# Substitutions in an antibody Fv against a tail assembly chaperone

The surface that this antibody Fv covered on its target, a tail assembly chaperone, was mostly helical, with hydrophobic side chains lying among acidic and basic ones. All structures and binding changes described here were computed predictions, and none was measured.

Target sequence: MILQTANGPKEIKVADLDFTNLMCDLEDHDVDVMGLLDDDTRENMKIFKTIRAIIAVLTGTKDLTKAGKILSEHLKYGGSMDEVMEAFTEAMKTAGFGEEAEEPPKSGGKKTKAATE

Starting design: VH: DVQLQESGPSLVKPSQTLSLTCSVTGDSIGKKFWSWIRKFPGNRLEYMGYVFITGSSSYNPSLKSRISITRDTSKNQYYLDLNSVTTEDTATYYCANGWLEYWGQGTLVTVSA VL: DIVLTQSPATLSVTPGNSVSLSCRASQSDELGFHWYQQKSHESPRLLIKFTSILDSGIPSRFSGSGSGTDFTLSINSVETEDFGMYFCQQFDWLRATFGGGTKLEIK

Folding the sequences together gives this model.
Amino acid sequence: MILQTANGPKEIKVADLDFTNLMCDLEDHDVDVMGLLDDDTRENMKIFKTIRAIIAVLTGTKDLTKAGKILSEHLKYGGSMDEVMEAFTEAMKTAGFGEEAEEPPKSGGKKTKAATE
Amino acid sequence: DVQLQESGPSLVKPSQTLSLTCSVTGDSIGKKFWSWIRKFPGNRLEYMGYVFITGSSSYNPSLKSRISITRDTSKNQYYLDLNSVTTEDTATYYCANGWLEYWGQGTLVTVSA
Amino acid sequence: DIVLTQSPATLSVTPGNSVSLSCRASQSDELGFHWYQQKSHESPRLLIKFTSILDSGIPSRFSGSGSGTDFTLSINSVETEDFGMYFCQQFDWLRATFGGGTKLEIK
Repeated sequence: MILQTANGPKEIKVADLDFTNLMCDLEDHDVDVMGLLDDDTRENMKIFKTIRAIIAVLTGTKDLTKAGKILSEHLKYGGSMDEVMEAFTEAMKTAGFGEEAEEPPKSGGKKTKAATE
Repeated sequence: DVQLQESGPSLVKPSQTLSLTCSVTGDSIGKKFWSWIRKFPGNRLEYMGYVFITGSSSYNPSLKSRISITRDTSKNQYYLDLNSVTTEDTATYYCANGWLEYWGQGTLVTVSA
Repeated sequence: DIVLTQSPATLSVTPGNSVSLSCRASQSDELGFHWYQQKSHESPRLLIKFTSILDSGIPSRFSGSGSGTDFTLSINSVETEDFGMYFCQQFDWLRATFGGGTKLEIK
């Protein structure tokens, strides 16, 4: 994930995060992580408060006020919300979560040995 | 830089389906969500809906019975289908990213007999 | 559902004077509030994001403020290029809602 700052872009390597701790930290901030993957079921949640919590966890700050400042700075220096959402979605997929289920190896139908769908 | 461009018919007859394509260049659409918006004569904007990162879609309740927004990630395109149009659907149609930060140029669609 | 009410519907101003445009939201969400300019035959242009953050390349004479349900776009010393439509916008989760617009015109 690339965050824009007053001192230039800063890279956060999402693939190196411990996903179990990431999920626990988000739930501690009242983020419905599975709801982020299915937007029609989310009630009473505000998208930008959720994004702020995601930033707090992904940057390791754990402080929502500091995460809010990080978000504001990112947006001020030309950053997009898409960069945050893309990074989070990638972290979920790396841990085996998300809408793209892994193709199971099966004997049914067409040739399935190591094949992708 | 990312660019969006709407394409489709400029004239559609009442009761037909209005079908538009948004072609996206400069980025992959599969990891982001993407929106359709229209502007009526008289300068009123109406948010129509989006296609999400998962391929699922969400719609303005006023349109839910006749709208479909879909995508094809292999073509880097997403689509608007609006069924059973009337003259009240005459508008300029825009595609935009989900966060409404960058927009296509818009395409005027007239619904007329 | 979120409703955004913009006022006034039309605002006439002499270039060089300052103006403020109002948007009232039915629900508070200070982080999800944006302002757009749209000139004739153009696409909407993002001016202000998240209540008060200028988008890249927007002149500093534009500013946004607000809290709770009341939000304001201010233009300090209006220039002739500023005439056109102005819309506020708020996110309802991932769907957007637009205000009815304010037309800024030359007096």

Numbering is sequential along each chain, and antibody residues are marked heavy or light. In the starting model, heavy W99 lay against target I47, F48, M81 and D82, while light W93 covered a patch that included target L36, R42 and I47. Light F50 and I53 met the helix carrying target L75. Each variant was built on the working design, the best up to that point, and compared with it.

## Heavy Y50E

Heavy Y50E, in CDR-H2, made predicted binding much weaker. The tyrosine had no consistent target contact, and the variant could not be placed reliably, so contacts did not explain the loss. Exchanging an aromatic ring for a charge may have disturbed the antibody's own packing.

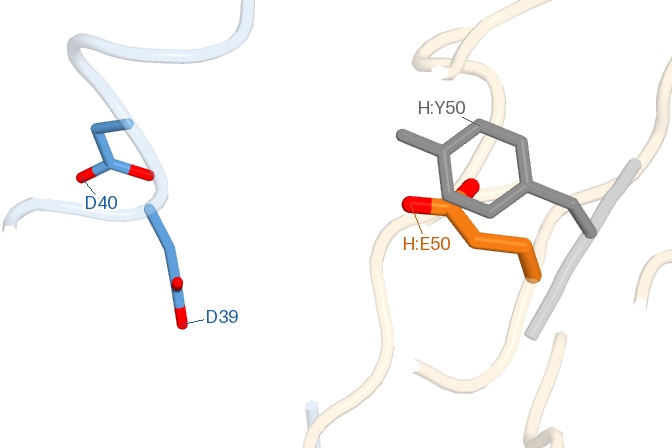
Heavy Y50E is shown with target D39 and D40, with the old side chain in gray, the new one in orange and target residues in blue. The close-ups each come from a single predicted structure, whose polar contacts are dashed; only those that persist from model to model count as bonds in the text.

## Light D29E

With light D29E in CDR-L1, predicted binding was stronger, and the variant became the working design. The aspartate had only grazed target K46 and F48. Glutamate packed against target F48 and hydrogen-bonded to its backbone, probably because an extra methylene gave the same charge more reach. The gain came even though light K49 lost contact with target L75.

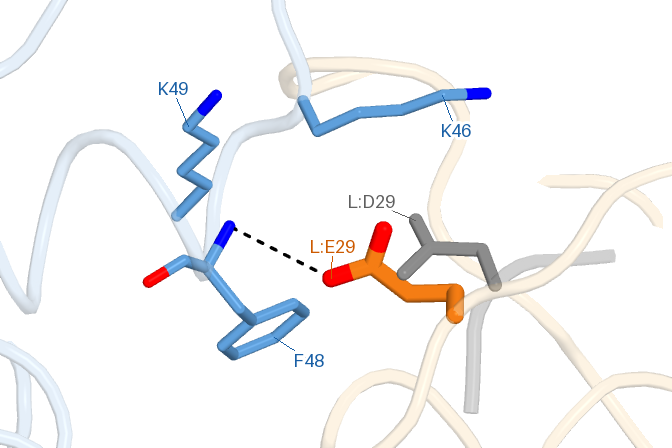
Light D29E is shown with target K46, F48 and K49.

## Light E29H/F50K/I53L/F91R

Predicted binding was far weaker for light E29H/F50K/I53L/F91R. Light E29, F50 and F91 had all rested against target F48, and light F50 and I53 against target L75. The variant had no dependable pose. Bringing positive charges to this hydrophobic patch was a plausible cause, though no single substitution could be blamed.

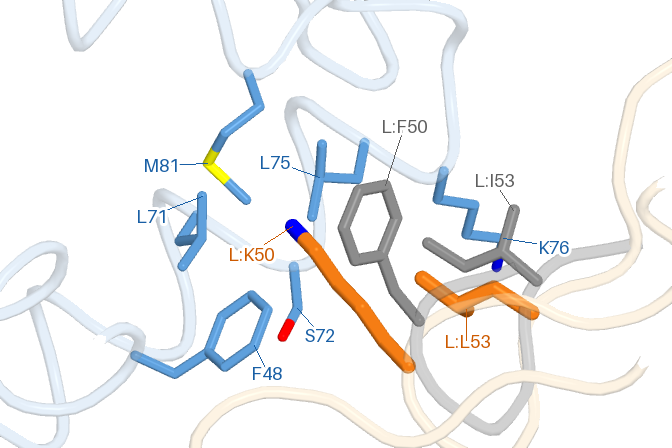
Light F50K/I53L is overlaid on the earlier pose with target F48, L71, S72, L75, K76 and M81.

## Heavy Y50T/T54K/W99F and light F91E

Combining heavy Y50T/T54K/W99F with light F91E greatly weakened predicted binding. Heavy W99 had packed against target F48 and M81 and hydrogen-bonded to D82, a bond that a phenylalanine ring cannot make. Light F91 had also touched target F48, while neither CDR-H2 residue had a regular contact. The new pose was uncertain, and the individual effects could not be separated.

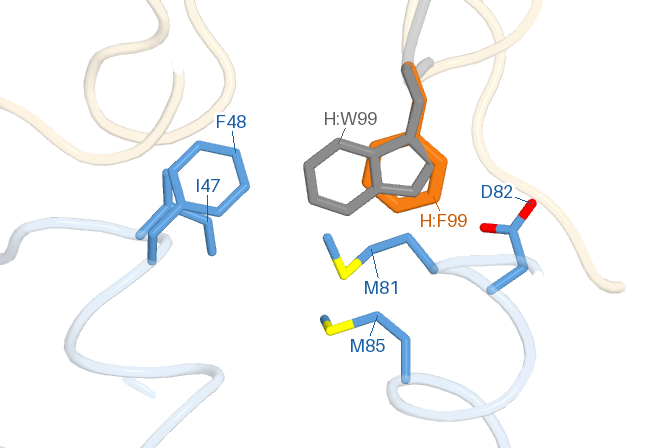
Heavy W99F is overlaid on the earlier pose with target I47, F48, M81, D82 and M85.

## Heavy I29V/I53F/S58G and light L94A

The variant carrying heavy I29V/I53F/S58G and light L94A was predicted to bind more weakly. In a shifted pose, heavy F53 reached target T89, heavy G58 skimmed target R42 and E43, and heavy V29 made no lasting contact. Light A94 kept little of the leucine's packing against target I47, and light W93 came away from target M45 and K46. These losses may have outweighed the new contacts.

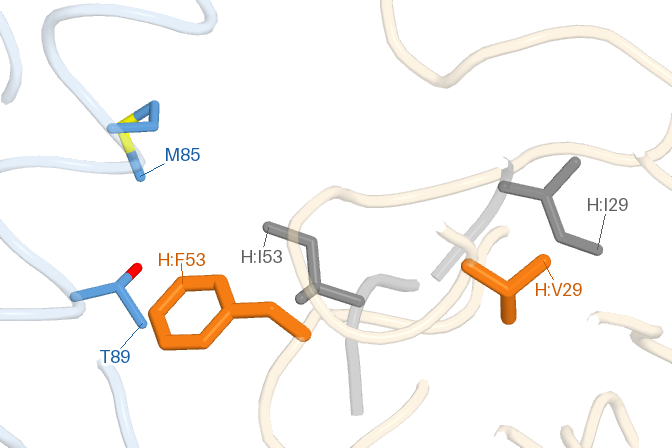
Heavy I29V/I53F is shown with target M85 and T89.

## Heavy W99D

On its own, heavy W99D left predicted binding much weaker. No trustworthy pose emerged, but the old contacts of this CDR-H3 residue suggested a reason. Aspartate removed the broad ring that had covered target F48 and M81, and it put a negative charge where a hydrogen-bond donor had faced target D82.

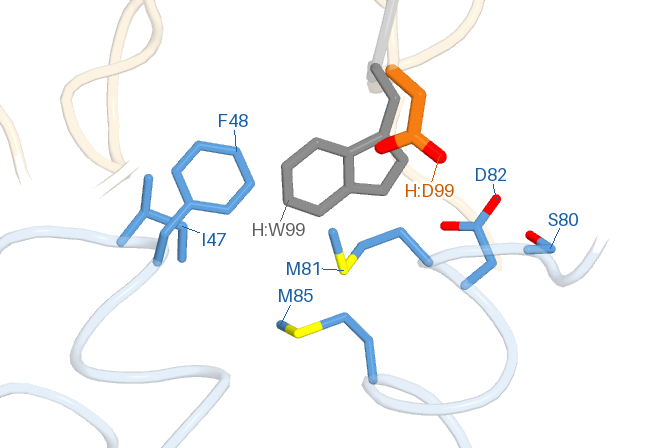
Heavy W99D is overlaid on the earlier pose with target I47, F48, S80, M81, D82 and M85.

## Light F33L/T51I/F91L/A96S

Light F33L/T51I/F91L/A96S strengthened predicted binding, and all four substitutions entered the working design. Of these positions, only light 91 steadily touched the target, where leucine packed against F48 as phenylalanine had.

The pose moved, bringing heavy F52 onto target R42 and heavy I53 onto target M85. Meanwhile, heavy W99 lost its hydrogen bond to target D82, and light E29 and L31 stopped packing against target F48. The benefit may have come from reseating the whole Fv, and no one substitution could take the credit.

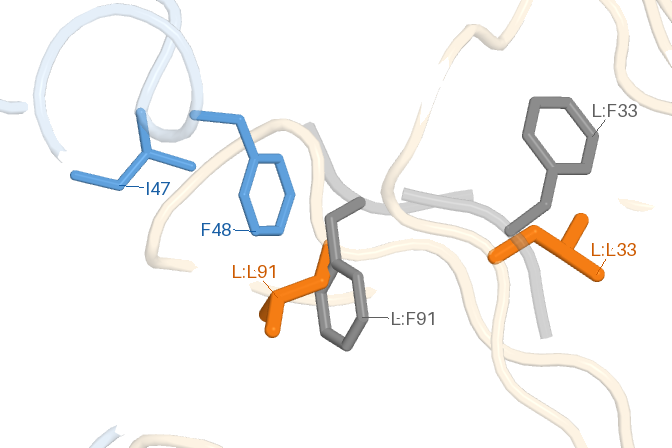
Light F33L/F91L is shown with target I47 and F48.

## Heavy N97P

Predicted binding became weaker with heavy N97P in CDR-H3. The asparagine had packed against target D82 and hydrogen-bonded to it, whereas proline, which has no donor and restricts the backbone, made no stable contact. As the pose changed, heavy W99 regained its bond to target D82, but heavy I53 left target M85. The regained bond apparently did not make up for the losses.

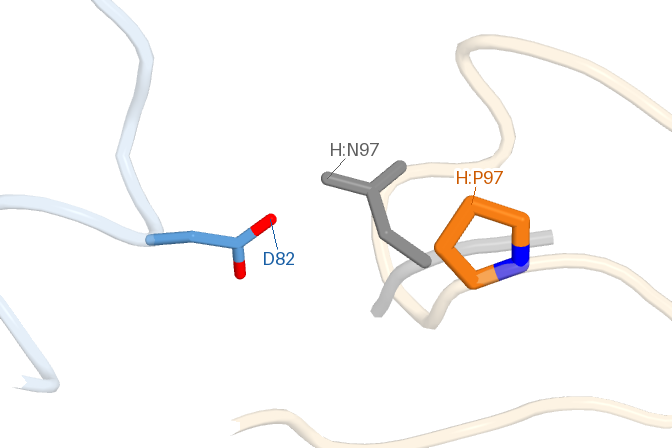
Heavy N97P is shown with target D82.

## Light G32W

Light G32W left predicted binding essentially unchanged and was not kept. Glycine in this CDR-L1 position had scarcely reached target F48, while tryptophan spread across target I47, F48, I51, L71 and M81. However, the Fv shifted, breaking the salt bridge from heavy K32 to target D82 and separating light F50 from target L75. The added hydrophobic packing seemed to be offset elsewhere.

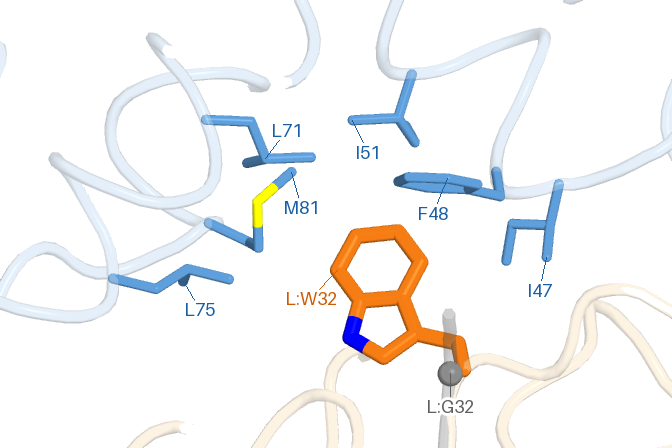
Light G32W is shown with target I47, F48, I51, L71, L75 and M81.

## Heavy G55K/S57D and light I53V/S56V

Heavy G55K/S57D together with light I53V/S56V gave far weaker predicted binding. Only light I53 had been well engaged, against target S72, L75 and K76, although light S56 had brushed target G78. The shorter valine might have covered that helix less well, but with several substitutions and no reliable pose, the cause remained open.

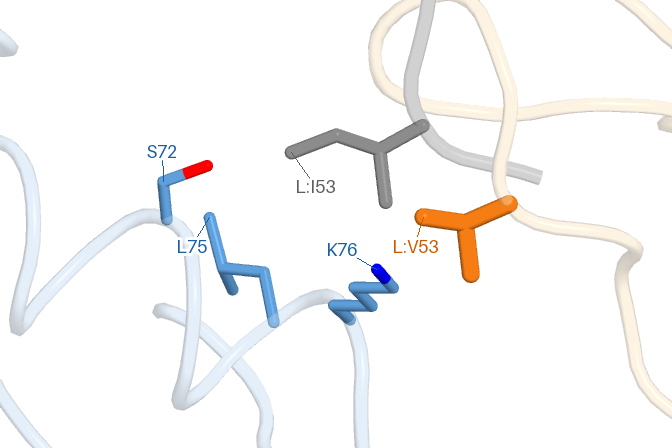
Light I53V is shown with target S72, L75 and K76.

## Light L94A

Made alone, light L94A produced stronger predicted binding and joined the working design. Leucine in this CDR-L3 position had lain against target R42 and I47. With alanine, the pose shifted and the residue's backbone hydrogen-bonded to target E43, while heavy Y50 and S58 gained contacts with target R42. The smaller side chain may have let this helix settle between the two chains.

The same substitution had earlier been part of a variant with weaker predicted binding. Both its companions and the working design were different then, so that result had been a poor guide to its effect here.

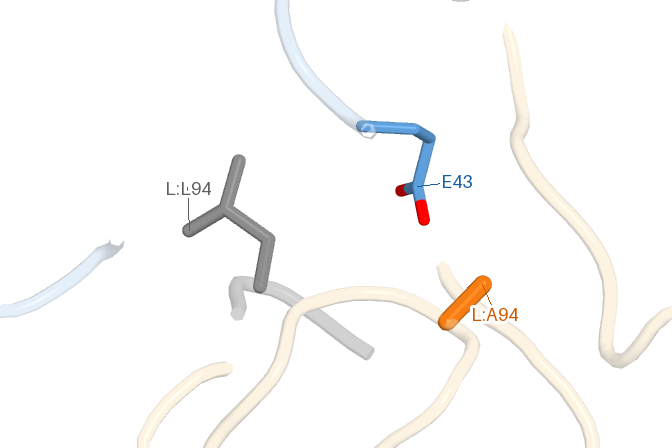
Light L94A is shown with target E43, with the old binder overlaid on the new pose.

## Light W93R

Light W93R, also in CDR-L3, sharply weakened predicted binding. Tryptophan had packed against target L36, R42, E43 and I47 and hydrogen-bonded to the backbone of R42 and M45. Arginine found other partners in target G35, T41 and M45, but the pose moved and heavy K31 lost target T89. A flexible, charged side chain appeared to be a poor substitute for the flat ring.

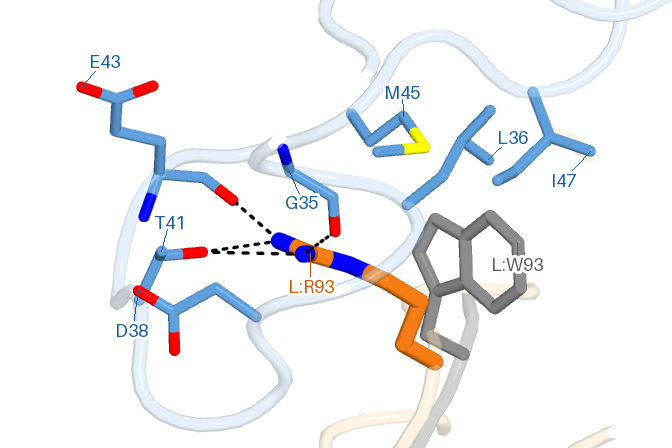
Light W93R is shown with target G35, L36, D38, T41, E43, M45 and I47.

## Light E30D

Predicted binding stayed about the same with light E30D, so the working design retained glutamate. Both residues packed against target F48. In a shifted pose, aspartate exchanged the salt bridge with target R52 for hydrogen bonds to the backbone of target F48 and K49, apparently an even trade for CDR-L1.

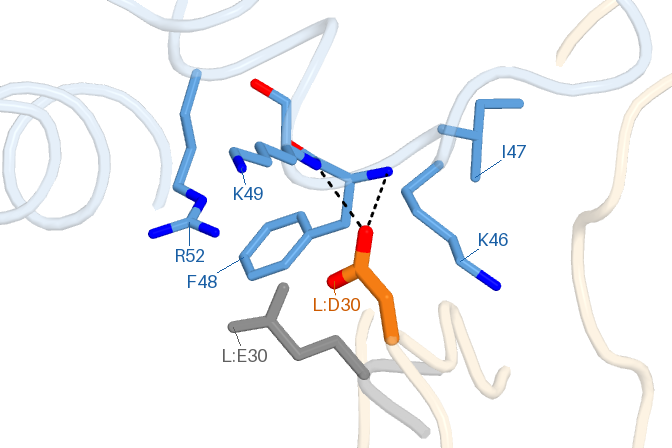
Light E30D is shown with target K46, I47, F48, K49 and R52, with the old binder overlaid on the new pose.

## Light W93I

The light W93I variant was predicted to bind much more weakly. Isoleucine kept only the packing against target I47, and the hydrogen bonds to the target backbone disappeared. Elsewhere, heavy Y50 lost its bond to target E43, which gained a salt bridge with heavy K64. Hydrophobicity alone seemed insufficient without the ring's breadth and its donor nitrogen.

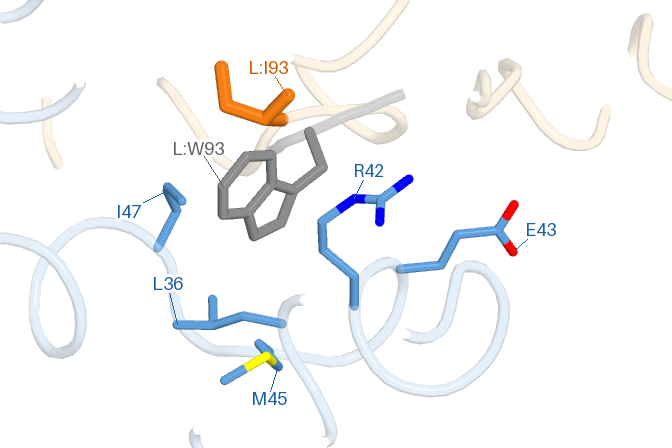
Light W93I is shown with target L36, R42, E43, M45 and I47.

## Light W93E

Light W93E resulted in far weaker predicted binding. Glutamate touched target R42 and I47 but formed no salt bridge with the arginine. The pose shifted, taking heavy K31 off target T89 and heavy F33 off target M85. Since basic, aliphatic and acidic replacements all fared badly, this site probably depended on tryptophan's particular shape and hydrogen bonding.

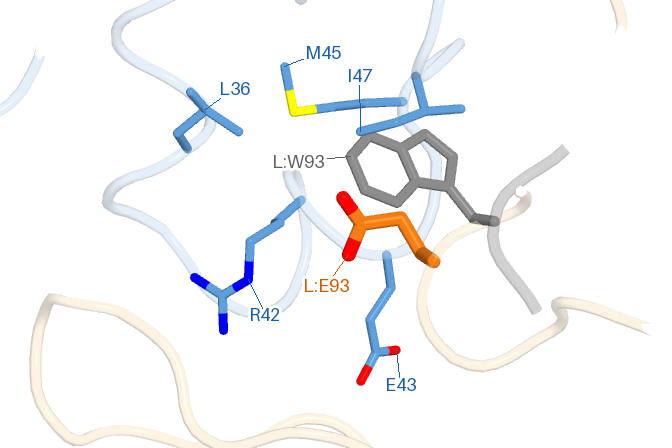
Light W93E is shown with target L36, R42, E43, M45 and I47.

## Heavy I53L and light K49T/I53L/A94V

With heavy I53L and light K49T/I53L/A94V, predicted binding was weaker. In the altered pose, heavy L53 lost most of the isoleucine's packing against target M85 and F88. Light T49, in the framework, gave up the lysine's hydrogen bond to the backbone of target L75, and light L53 no longer reached target K76. Light V94 kept the backbone bond to target E43 and added packing there. Several small losses may have accumulated.

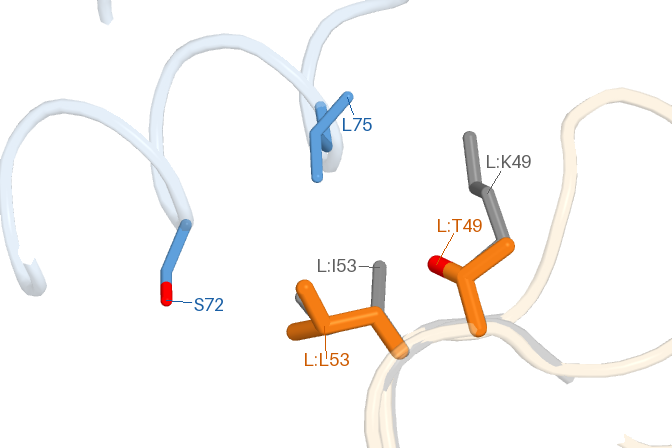
Light K49T/I53L is shown with target S72 and L75, with the old binder overlaid on the new pose.

## The final design: light D29E/F33L/T51I/F91L/L94A/A96S

The best design overall carried these six light-chain substitutions and an unchanged heavy chain. Its predicted binding was much stronger than that of the starting design, and its interface was modelled with confidence.

Final design: VH: DVQLQESGPSLVKPSQTLSLTCSVTGDSIGKKFWSWIRKFPGNRLEYMGYVFITGSSSYNPSLKSRISITRDTSKNQYYLDLNSVTTEDTATYYCANGWLEYWGQGTLVTVSA VL: DIVLTQSPATLSVTPGNSVSLSCRASQSEELGLHWYQQKSHESPRLLIKFISILDSGIPSRFSGSGSGTDFTLSINSVETEDFGMYFCQQLDWARSTFGGGTKLEIK

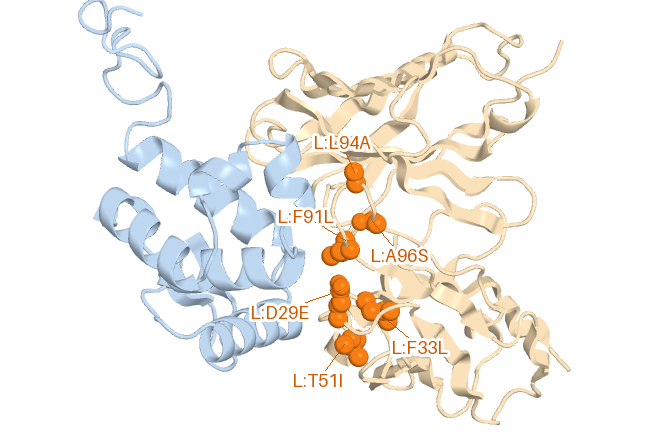
The whole final complex is shown with the target in pale blue, the binder in pale orange and side chains that differ from the start as orange spheres.

## What this target wanted from a binder

The predictions favored tryptophan at light 93 and heavy 99, each combining broad packing with hydrogen bonding. Light W93 covered target L36, R42, E43 and I47, and heavy W99 covered target I47, I51, M81, D82 and M85. Hydrophobic side chains extended this core: light L91 on target I47, light F50 and I53 around target L75, and heavy I53 on target M85 and F88.

Around the core, the favored design offered polar partners. Acidic light E29 and E30 paired with target K46 and R52, and aspartate served about equally well at light 30. Heavy K32 and N97 engaged target D82, while heavy Y50 bonded to target R42 and E43. At light 94, the predictions preferred the small alanine to leucine.

They argued against replacing either tryptophan, placing glutamate at heavy 50 or proline at heavy 97 and, less certainly, putting charges at light 50 or 91. Extra bulk at light 32 brought no net gain, and a substitution was best judged by what happened across the whole interface.